Biochemist: The site on this bacterial Rieske (2Fe-2S) protein mixes charged side chains with prolines, isoleucines and tyrosines. How does a nanobody cover the greasy parts without stranding a charge?

The target: MVNSQYQREFGTWIIRLQDGRFFAMESRCTHLGCTPSWMESQKKFKCPCHGSGYYITGLNFEGPAPRPMDRFKISIAEDGQLQVDKTIKYPGIPGRESNEVYPQSLLKA

The starting nanobody: QVQLQESGGGLVQAGGSLRLSCAVSGITFSADNMYWYRQAPGKQRELVAIIDSRRGTYYADSAKGRFTISRDNTKNTVYLQMDNLKPEDTAVYYCNAYAGEDMYWGQGTQVTVSS

Structure prediction before any mutation:
């Protein structure tokens, strides 16, 4: 599930995987910084500028994007609310799944 | 309990070198990805380098060609060799490890590069 509630103001998607884990992803194409759209029926992000495509994890699979989209640190505050710390970024690594490179980017419920 | 302790920071002139060390306890060293981050005052903490359990490496563009991450499993230690240092490299450098579904940070070591 892709939550775009914070996309416009904070540039961040909150994504829940089928196993219930969450991560925060910068809503910024790694090619030239356009904002991709989530296509629910196709289960992919698609950048309108030059056609980059990304899986729900942020891993790029088509188009000119050179690497996966970046993630931010996510945690649960004392009041139980999700917190995103944009001062800690997990940059996407070419050819690598960020779930594997940055297991710390995943918040378990 | 996992603990990370950085050392090797200090003051160095531009063009010089430093070798940072991160002593790691409380984890199975070969099982985890290890990271170096840095943070300059007023800036976002940024990734510098990654080394995985198979010694595969990645470097941020700002570090590529000048920094080398390595690990010594017999000493439970991760290193960052920093060559051709620039004033822009001035920051607190943090060792970071993921183990047991938790993230651990060291206290950091200051690196200051004078021009």
């Amino acid at each position: 599930m892709v939550n775009s509630q914070y996309q416009r103001e904070f540039g961040t998607w909150i994504i829940r995987l089928q196993d219930g884990r969450f991560f925060a992803m910068e809503s910024r194409c790694t090619h030239l910084g356009c904002t991709p759209s989530w296509m629910e029926s196709q289960k992919k992000f698609k950048c309108p500028c030059h056609g980059s495509g990304y899986y729900i994890t942020g891993l790029n699979f088509e188009g000119p994007a050179p690497r996966p989209m970046d993630r931010f640190k996510i945690s649960i505050a004392e009041d139980g609310q999700l917190q995103v710390d944009k001062t800690i970024k997990y940059p996407g690594i070419p050819g690598r799944e960020s779930n594997e490179v940055y297991p710390q980017s995943l918040l378990k419920a | 309990q996992v603990q990370l302790q950085e050392s090797g920071g200090g003051l160095v002139q531009a063009g010089g070198s430093l070798r940072l060390s991160c002593a790691v306890s409380g984890i199975t060293f070969s099982a985890d990805n290890m990271y170096w981050y840095r943070q300059a005052p007023g800036k976002q903490r940024e990734l510098v380098a990654i080394i995985d359990s198979r010694r595969g490496t990645y470097y941020a563009d700002s570090a590529k060609g000048r920094f080398t991450i390595s690990r010594d499993n017999t000493k439970n230690t991760v290193y960052l060799q920093m060559d051709n240092l620039k004033p822009e490299d001035t920051a607190v450098y943090y060792c970071n490890a993921y183990a047991g579904e938790d993230m651990y940070w060291g206290q950091g070591t200051q690196v200051t590069v004078s021009s």

Structural biologist: That depends on where each side chain lands. Every structure and binding effect here is computed, not measured. Numbering runs sequentially along each chain, without an antibody scheme. Each design is compared with the reference, our best so far.

Biochemist: Would Y35S+M103L change how the nanobody binds?

Structural biologist: Yes, it is predicted to bind more weakly. In the reference, CDR1's Y35 hydrogen-bonds to the target's V101 backbone and Q104 and rests against its Y102, while CDR3's M103 touches target K73 and Q104. Serine probably cannot reach that far, but the variant has no reliable pose, and either mutation could be responsible.

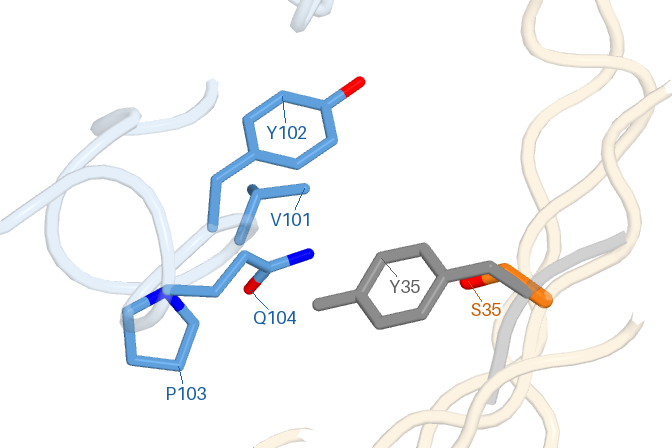
Y35S overlaid on the reference pose near target V101, Y102, P103 and Q104, with the old side chain gray, the new orange and target residues blue. Only one of the repeated predictions is pictured each time, with dashes for its possible hydrogen bonds; only those that persist from model to model count as bonds in the text.

Biochemist: Is Y98R likely to hurt the interaction?

Structural biologist: Yes, it likely does. Y98 in CDR3 lies against target P103 and Q104. Arginine may suit that uncharged patch poorly, though its placement is uncertain.

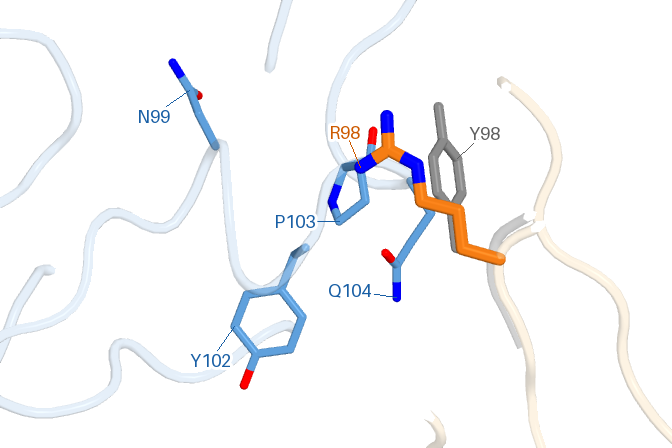
Y98R overlaid on the reference pose, near target Y102, P103 and Q104.

Biochemist: How does Y58K+E101F affect the bound state?

Structural biologist: It is destabilised in the prediction. The mutations remove CDR2's ring against target I93 and CDR3's salt bridge to target K108. With no dependable pose, I cannot separate their effects.

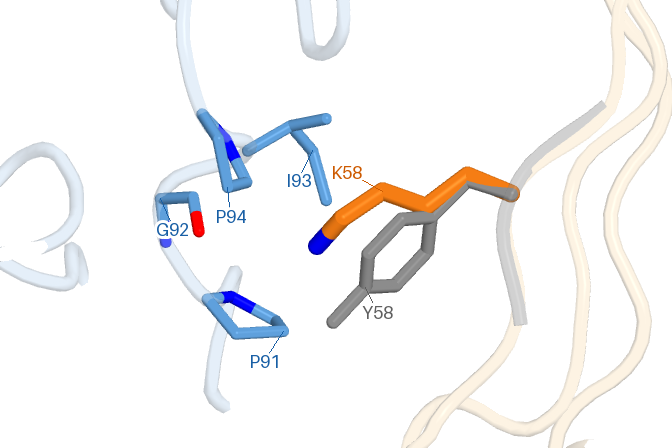
Y58K overlaid on the reference pose, near target P91, I93 and P94.

Biochemist: Is Y98F affinity-enhancing, affinity-reducing or neutral?

Structural biologist: Affinity-reducing, as modelled. The ring that meets target P103 and Q104 remains and only the hydroxyl goes, yet no convincing pose emerges. The contacts don't explain this.

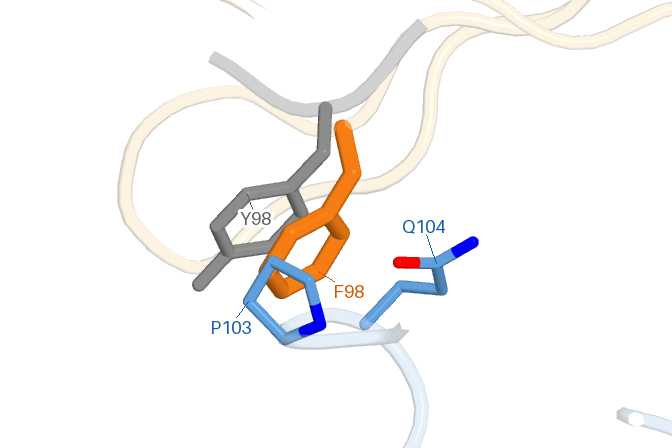
Y98F overlaid on the reference pose, beside target P103 and Q104.

Biochemist: What does Y35W+Y98E do to affinity?

Structural biologist: It reduces predicted affinity. Tryptophan lacks the hydroxyl that Y35 offers target V101 and Q104, and glutamate brings charge toward target P103. Either could matter, but the complex is too uncertain to tell.

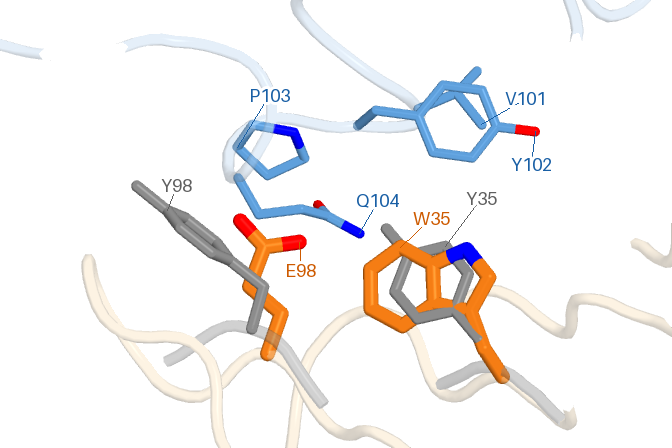
Y35W+Y98E overlaid on the reference pose, near target V101, Y102, P103 and Q104.

Biochemist: Does Y98A+G100D make it bind better?

Structural biologist: Yes, predicted binding goes up, and this becomes the reference. Alanine still touches target P103, though here it no longer meets Q104. Binder position 100, previously without a steady contact, now grazes that glutamine. A small residue at 98 may let CDR3 settle more comfortably, but neither mutation is tested alone.

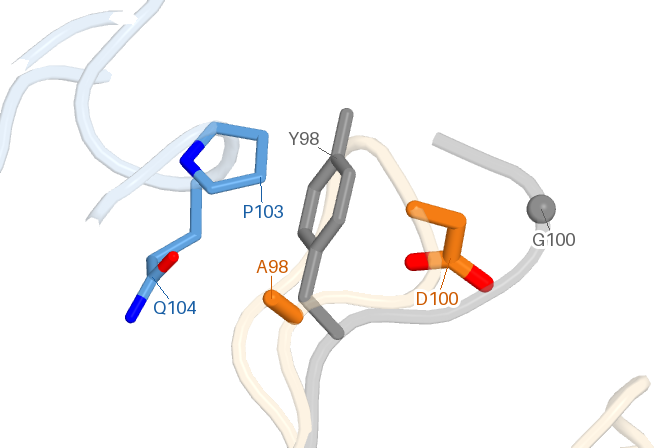
Y98A+G100D beside target P103 and Q104.

Biochemist: Would M103E make any difference to binding?

Structural biologist: Yes, it is predicted to bind far more strongly, so we carry it forward. The methionine merely lay against target K73 and Y90. Glutamate forms a salt bridge with K73, hydrogen-bonds to Y90, and packs against Y90 and Q104. Its carboxylate apparently satisfies polar groups that methionine could only cover. Framework Y37 also gains a hydrogen bond to the target's K89 backbone.

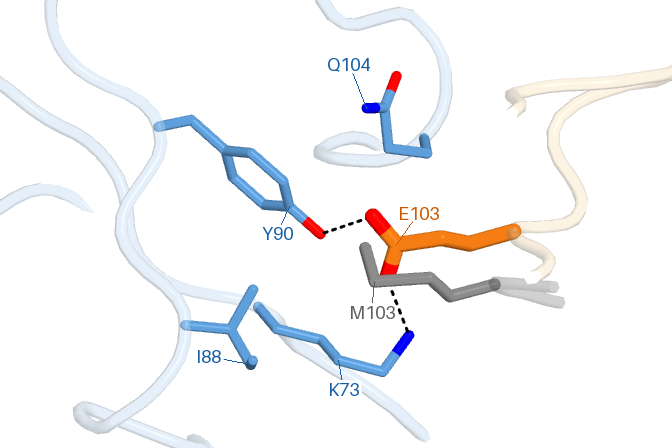
M103E among target K73, I88, Y90 and Q104.

Biochemist: Should I expect N96R+E103L to hurt?

Structural biologist: Yes, badly, according to the prediction, which finds no credible pose. Leucine cannot reproduce the polar bonds to target K73 and Y90. CDR3's N96 only skims target Q104, and a bulky cation there may add trouble.

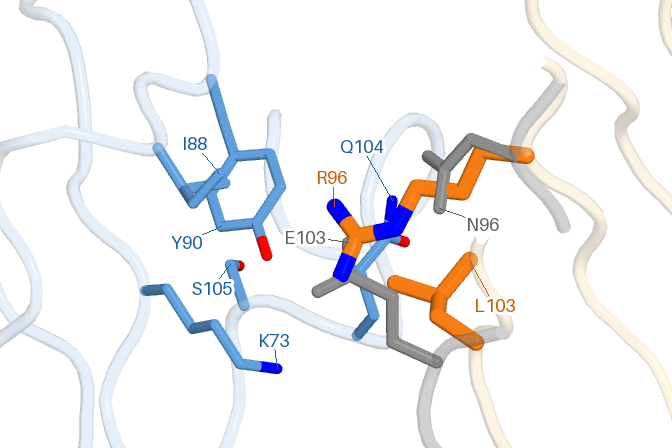
N96R+E103L overlaid on the reference pose, near target K73, Y90 and Q104.

Biochemist: How would you characterise the bound state with A98D?

Structural biologist: Greatly destabilised in the model, with no trustworthy pose. In the current reference, the alanine sits against target Q104. Aspartate would probably lose water there without finding a positive partner.

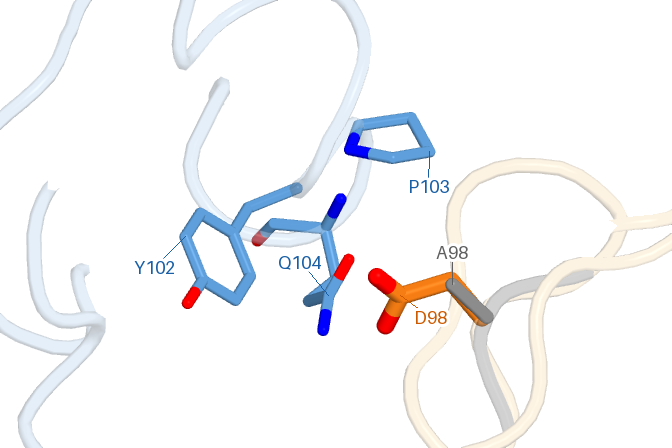
A98D overlaid on the reference pose, near target Y102, P103 and Q104.

Biochemist: How would you classify Y58T+D102N?

Structural biologist: As affinity-reducing, by prediction. Binder Y58 spans target I93 and P94, whereas threonine reaches only I93. CDR3's position 102 loses its faint touch on target Q104. The binder also loses Y37's hydrogen bond and E103's packing on target Y90, so the damage may extend beyond the mutated positions.

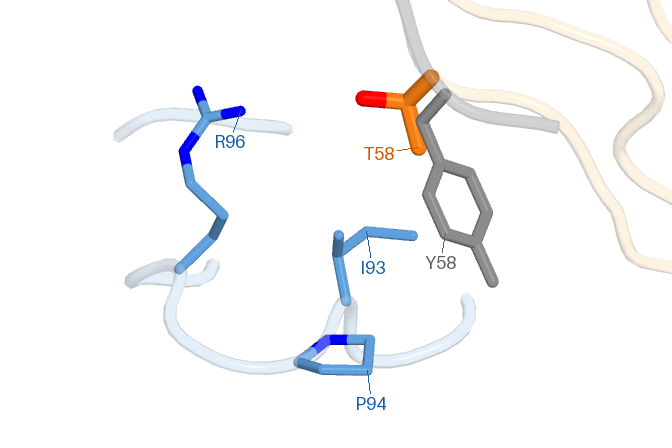
Y58T near target I93, P94 and R96.

Biochemist: What happens to affinity with E103S?

Structural biologist: Computed affinity falls. Serine keeps contact with target Q104 but loses K73 and Y90. Polarity alone seems insufficient without glutamate's reach and charge.

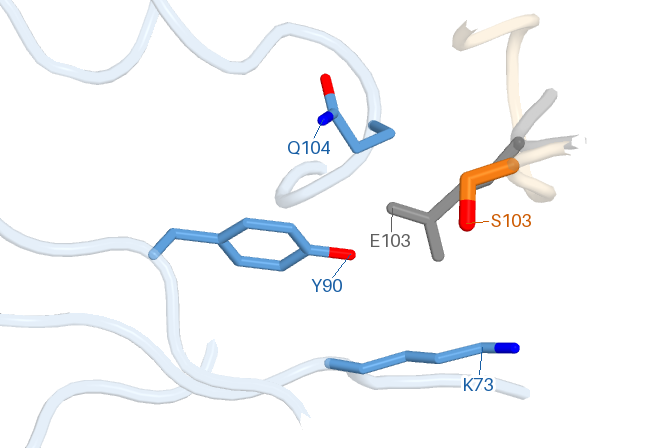
E103S with target K73, Y90 and Q104.

Biochemist: Is binding any better with E101M+E103T?

Structural biologist: No, it is predicted to be much worse. Methionine still lies along target K108 but cannot form the salt bridge. Threonine, like serine, retains only target Q104. Both of these CDR3 ion pairs vanish together, so their shares are unclear.

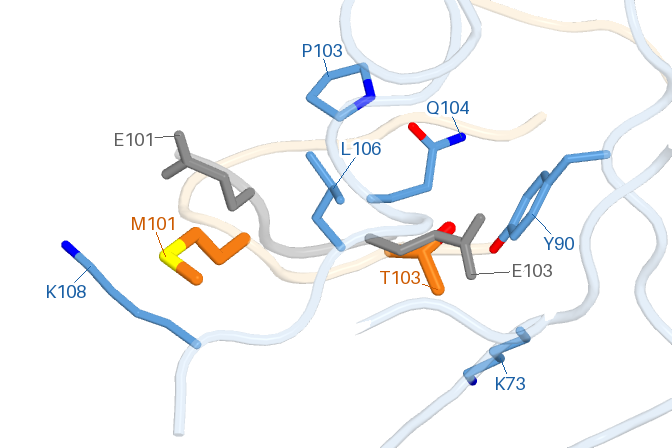
E101M+E103T near target K73, Y90, Q104 and K108.

Biochemist: Would I50S+D100P alter binding?

Structural biologist: Yes, modelled binding is far weaker. CDR2's I50 nestles against target I93 and Y102, while serine hardly reaches I93, presumably leaving a hydrophobic gap. Proline brushes target P103 where aspartate had no lasting contact, and it may constrain CDR3. Binder E103 also stops packing against target Y90.

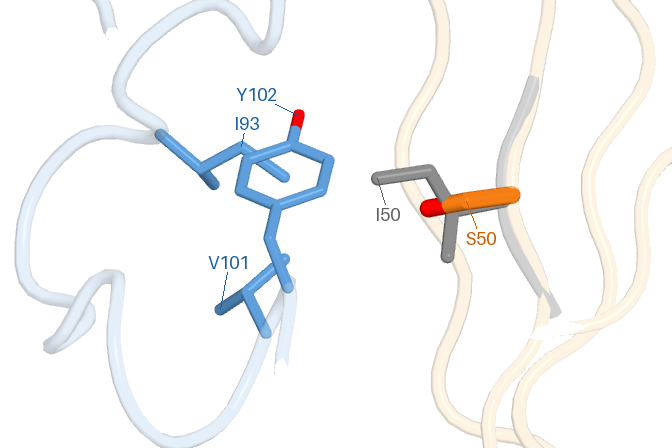
I50S near target I93, V101 and Y102.

Biochemist: Is N33L+Y58I likely to harm the interaction?

Structural biologist: Yes, it likely does considerable harm. CDR1's N33 hydrogen-bonds to the backbone of target E100 and V101; leucine cannot, and leans on target P103 instead. Isoleucine at 58 keeps target I93 but loses P94. Binder R45 gains a backbone hydrogen bond to target T87, and binder E101 a salt bridge to target R21, but Y37's hydrogen bond and I50's contact with target I93 disappear. New contacts need not mean a better design.

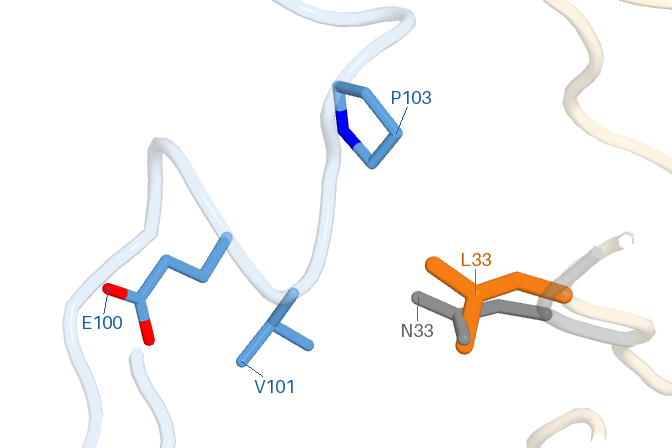
N33L beside target E100, V101 and P103.

Biochemist: What is the impact of N96M+E103H on the bound state?

Structural biologist: It is predicted to be severely destabilised, and no pose is reliable. Histidine offers target K73 no negative charge, which plausibly matters more than changing N96's marginal contact with target Q104.

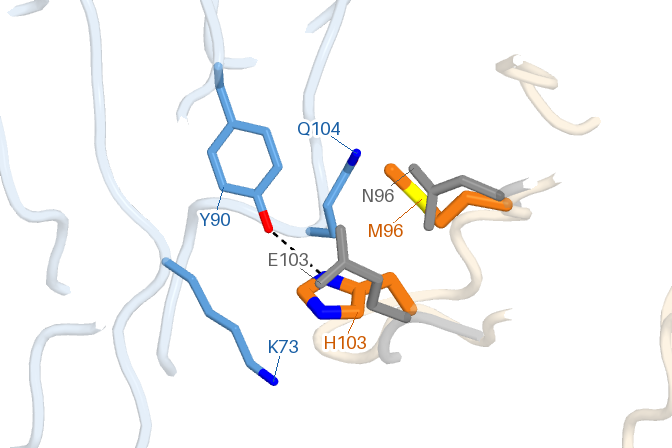
N96M+E103H overlaid on the reference pose, near target K73, Y90 and Q104.

Biochemist: Does Y35H+Y58F count as enhancing, reducing or neutral?

Structural biologist: Strongly affinity-reducing, in the model. Histidine keeps target Y102 and the hydrogen bond to Q104, but loses the bond to V101's backbone, probably being too short. Phenylalanine holds target I93 without P94. Binder R45 and N96 gain hydrogen bonds to target T87 and Q104, while Y37's bond and E103's packing on target Y90 go.

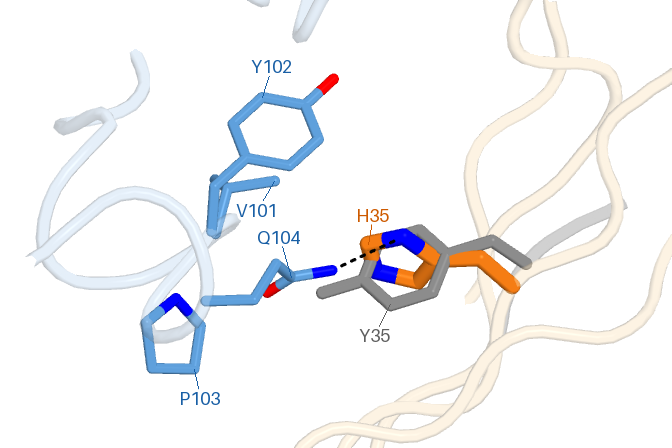
Y35H near target V101, Y102, P103 and Q104.

Biochemist: What does Y58W+E103M do to affinity?

Structural biologist: It sharply reduces predicted affinity. Methionine packs against target I88, Y90 and Q104, but the salt bridge and hydrogen bond are gone, reversing the earlier gain. Tryptophan, despite its size, touches only target I93. Framework L47 picks up target Y102, and Y37 again loses its bond.

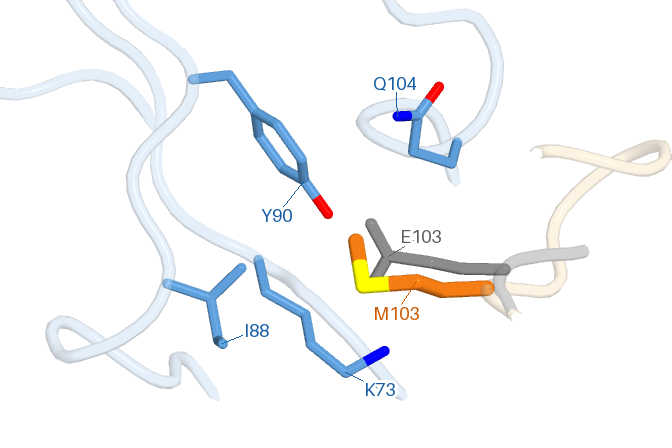
E103M among target K73, I88, Y90 and Q104.

Biochemist: Does D100G+E101Y improve binding?

Structural biologist: Yes, predicted binding rises, making this the reference. Tyrosine gives up the salt bridge to target K108 but lies against R21, L106 and K108. An aromatic ring plausibly suits the leucine and the long hydrocarbon stems of those basic residues. The restored glycine lightly touches target P103 and Q104, where aspartate had no steady partner, and may share the credit.

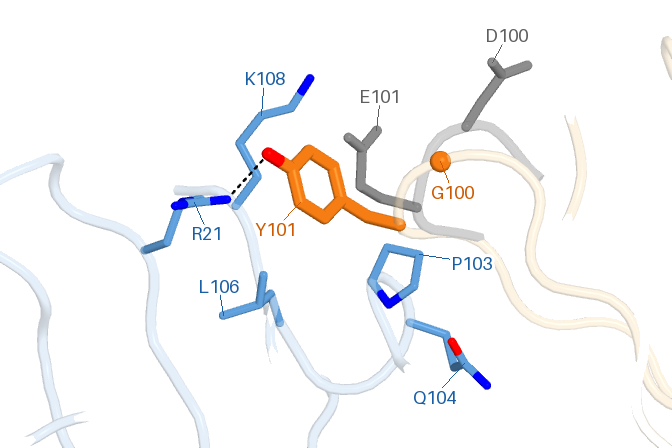
D100G+E101Y near target R21, P103, Q104, L106 and K108.

Biochemist: Which design comes out best overall?

Structural biologist: That one, which differs from the start by Y98A+E101Y+M103E. It is predicted to bind far better, with a confidently modelled interface.

Its sequence: QVQLQESGGGLVQAGGSLRLSCAVSGITFSADNMYWYRQAPGKQRELVAIIDSRRGTYYADSAKGRFTISRDNTKNTVYLQMDNLKPEDTAVYYCNAAAGYDEYWGQGTQVTVSS

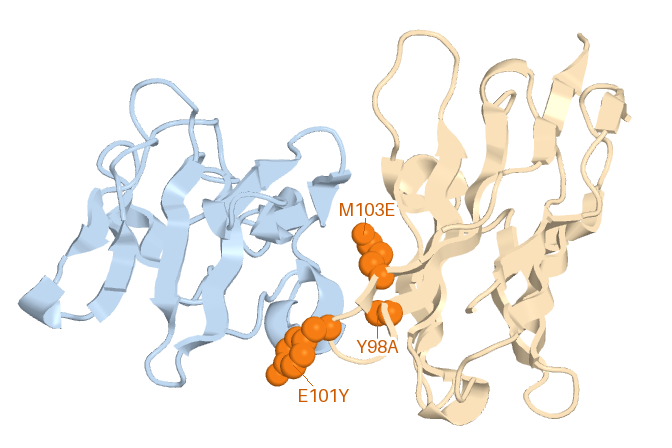
The final complex, with the target pale blue, the binder pale orange and side chains that differ from the start as orange spheres.

Biochemist: So what does this target want from a binder?

Structural biologist: Most clearly, the predictions favor glutamate at binder position 103, pairing with target K73 and hydrogen-bonding to Y90. They also favor alanine at 98 against target P103 and Q104, and tyrosine at 101 across target R21, L106 and K108, though each arrived with another mutation.

They favor keeping binder N33 and Y35 for hydrogen bonds to the target backbone, and I50 and Y58 for packing around target I93, although those positions were only changed in pairs. Framework Q44, L47 and W105 complete the modelled interface at target K86, P91 and I88. The things to avoid are charge at binder position 98, shortening or neutralising E103, and giving up backbone hydrogen bonds for extra hydrophobic contact.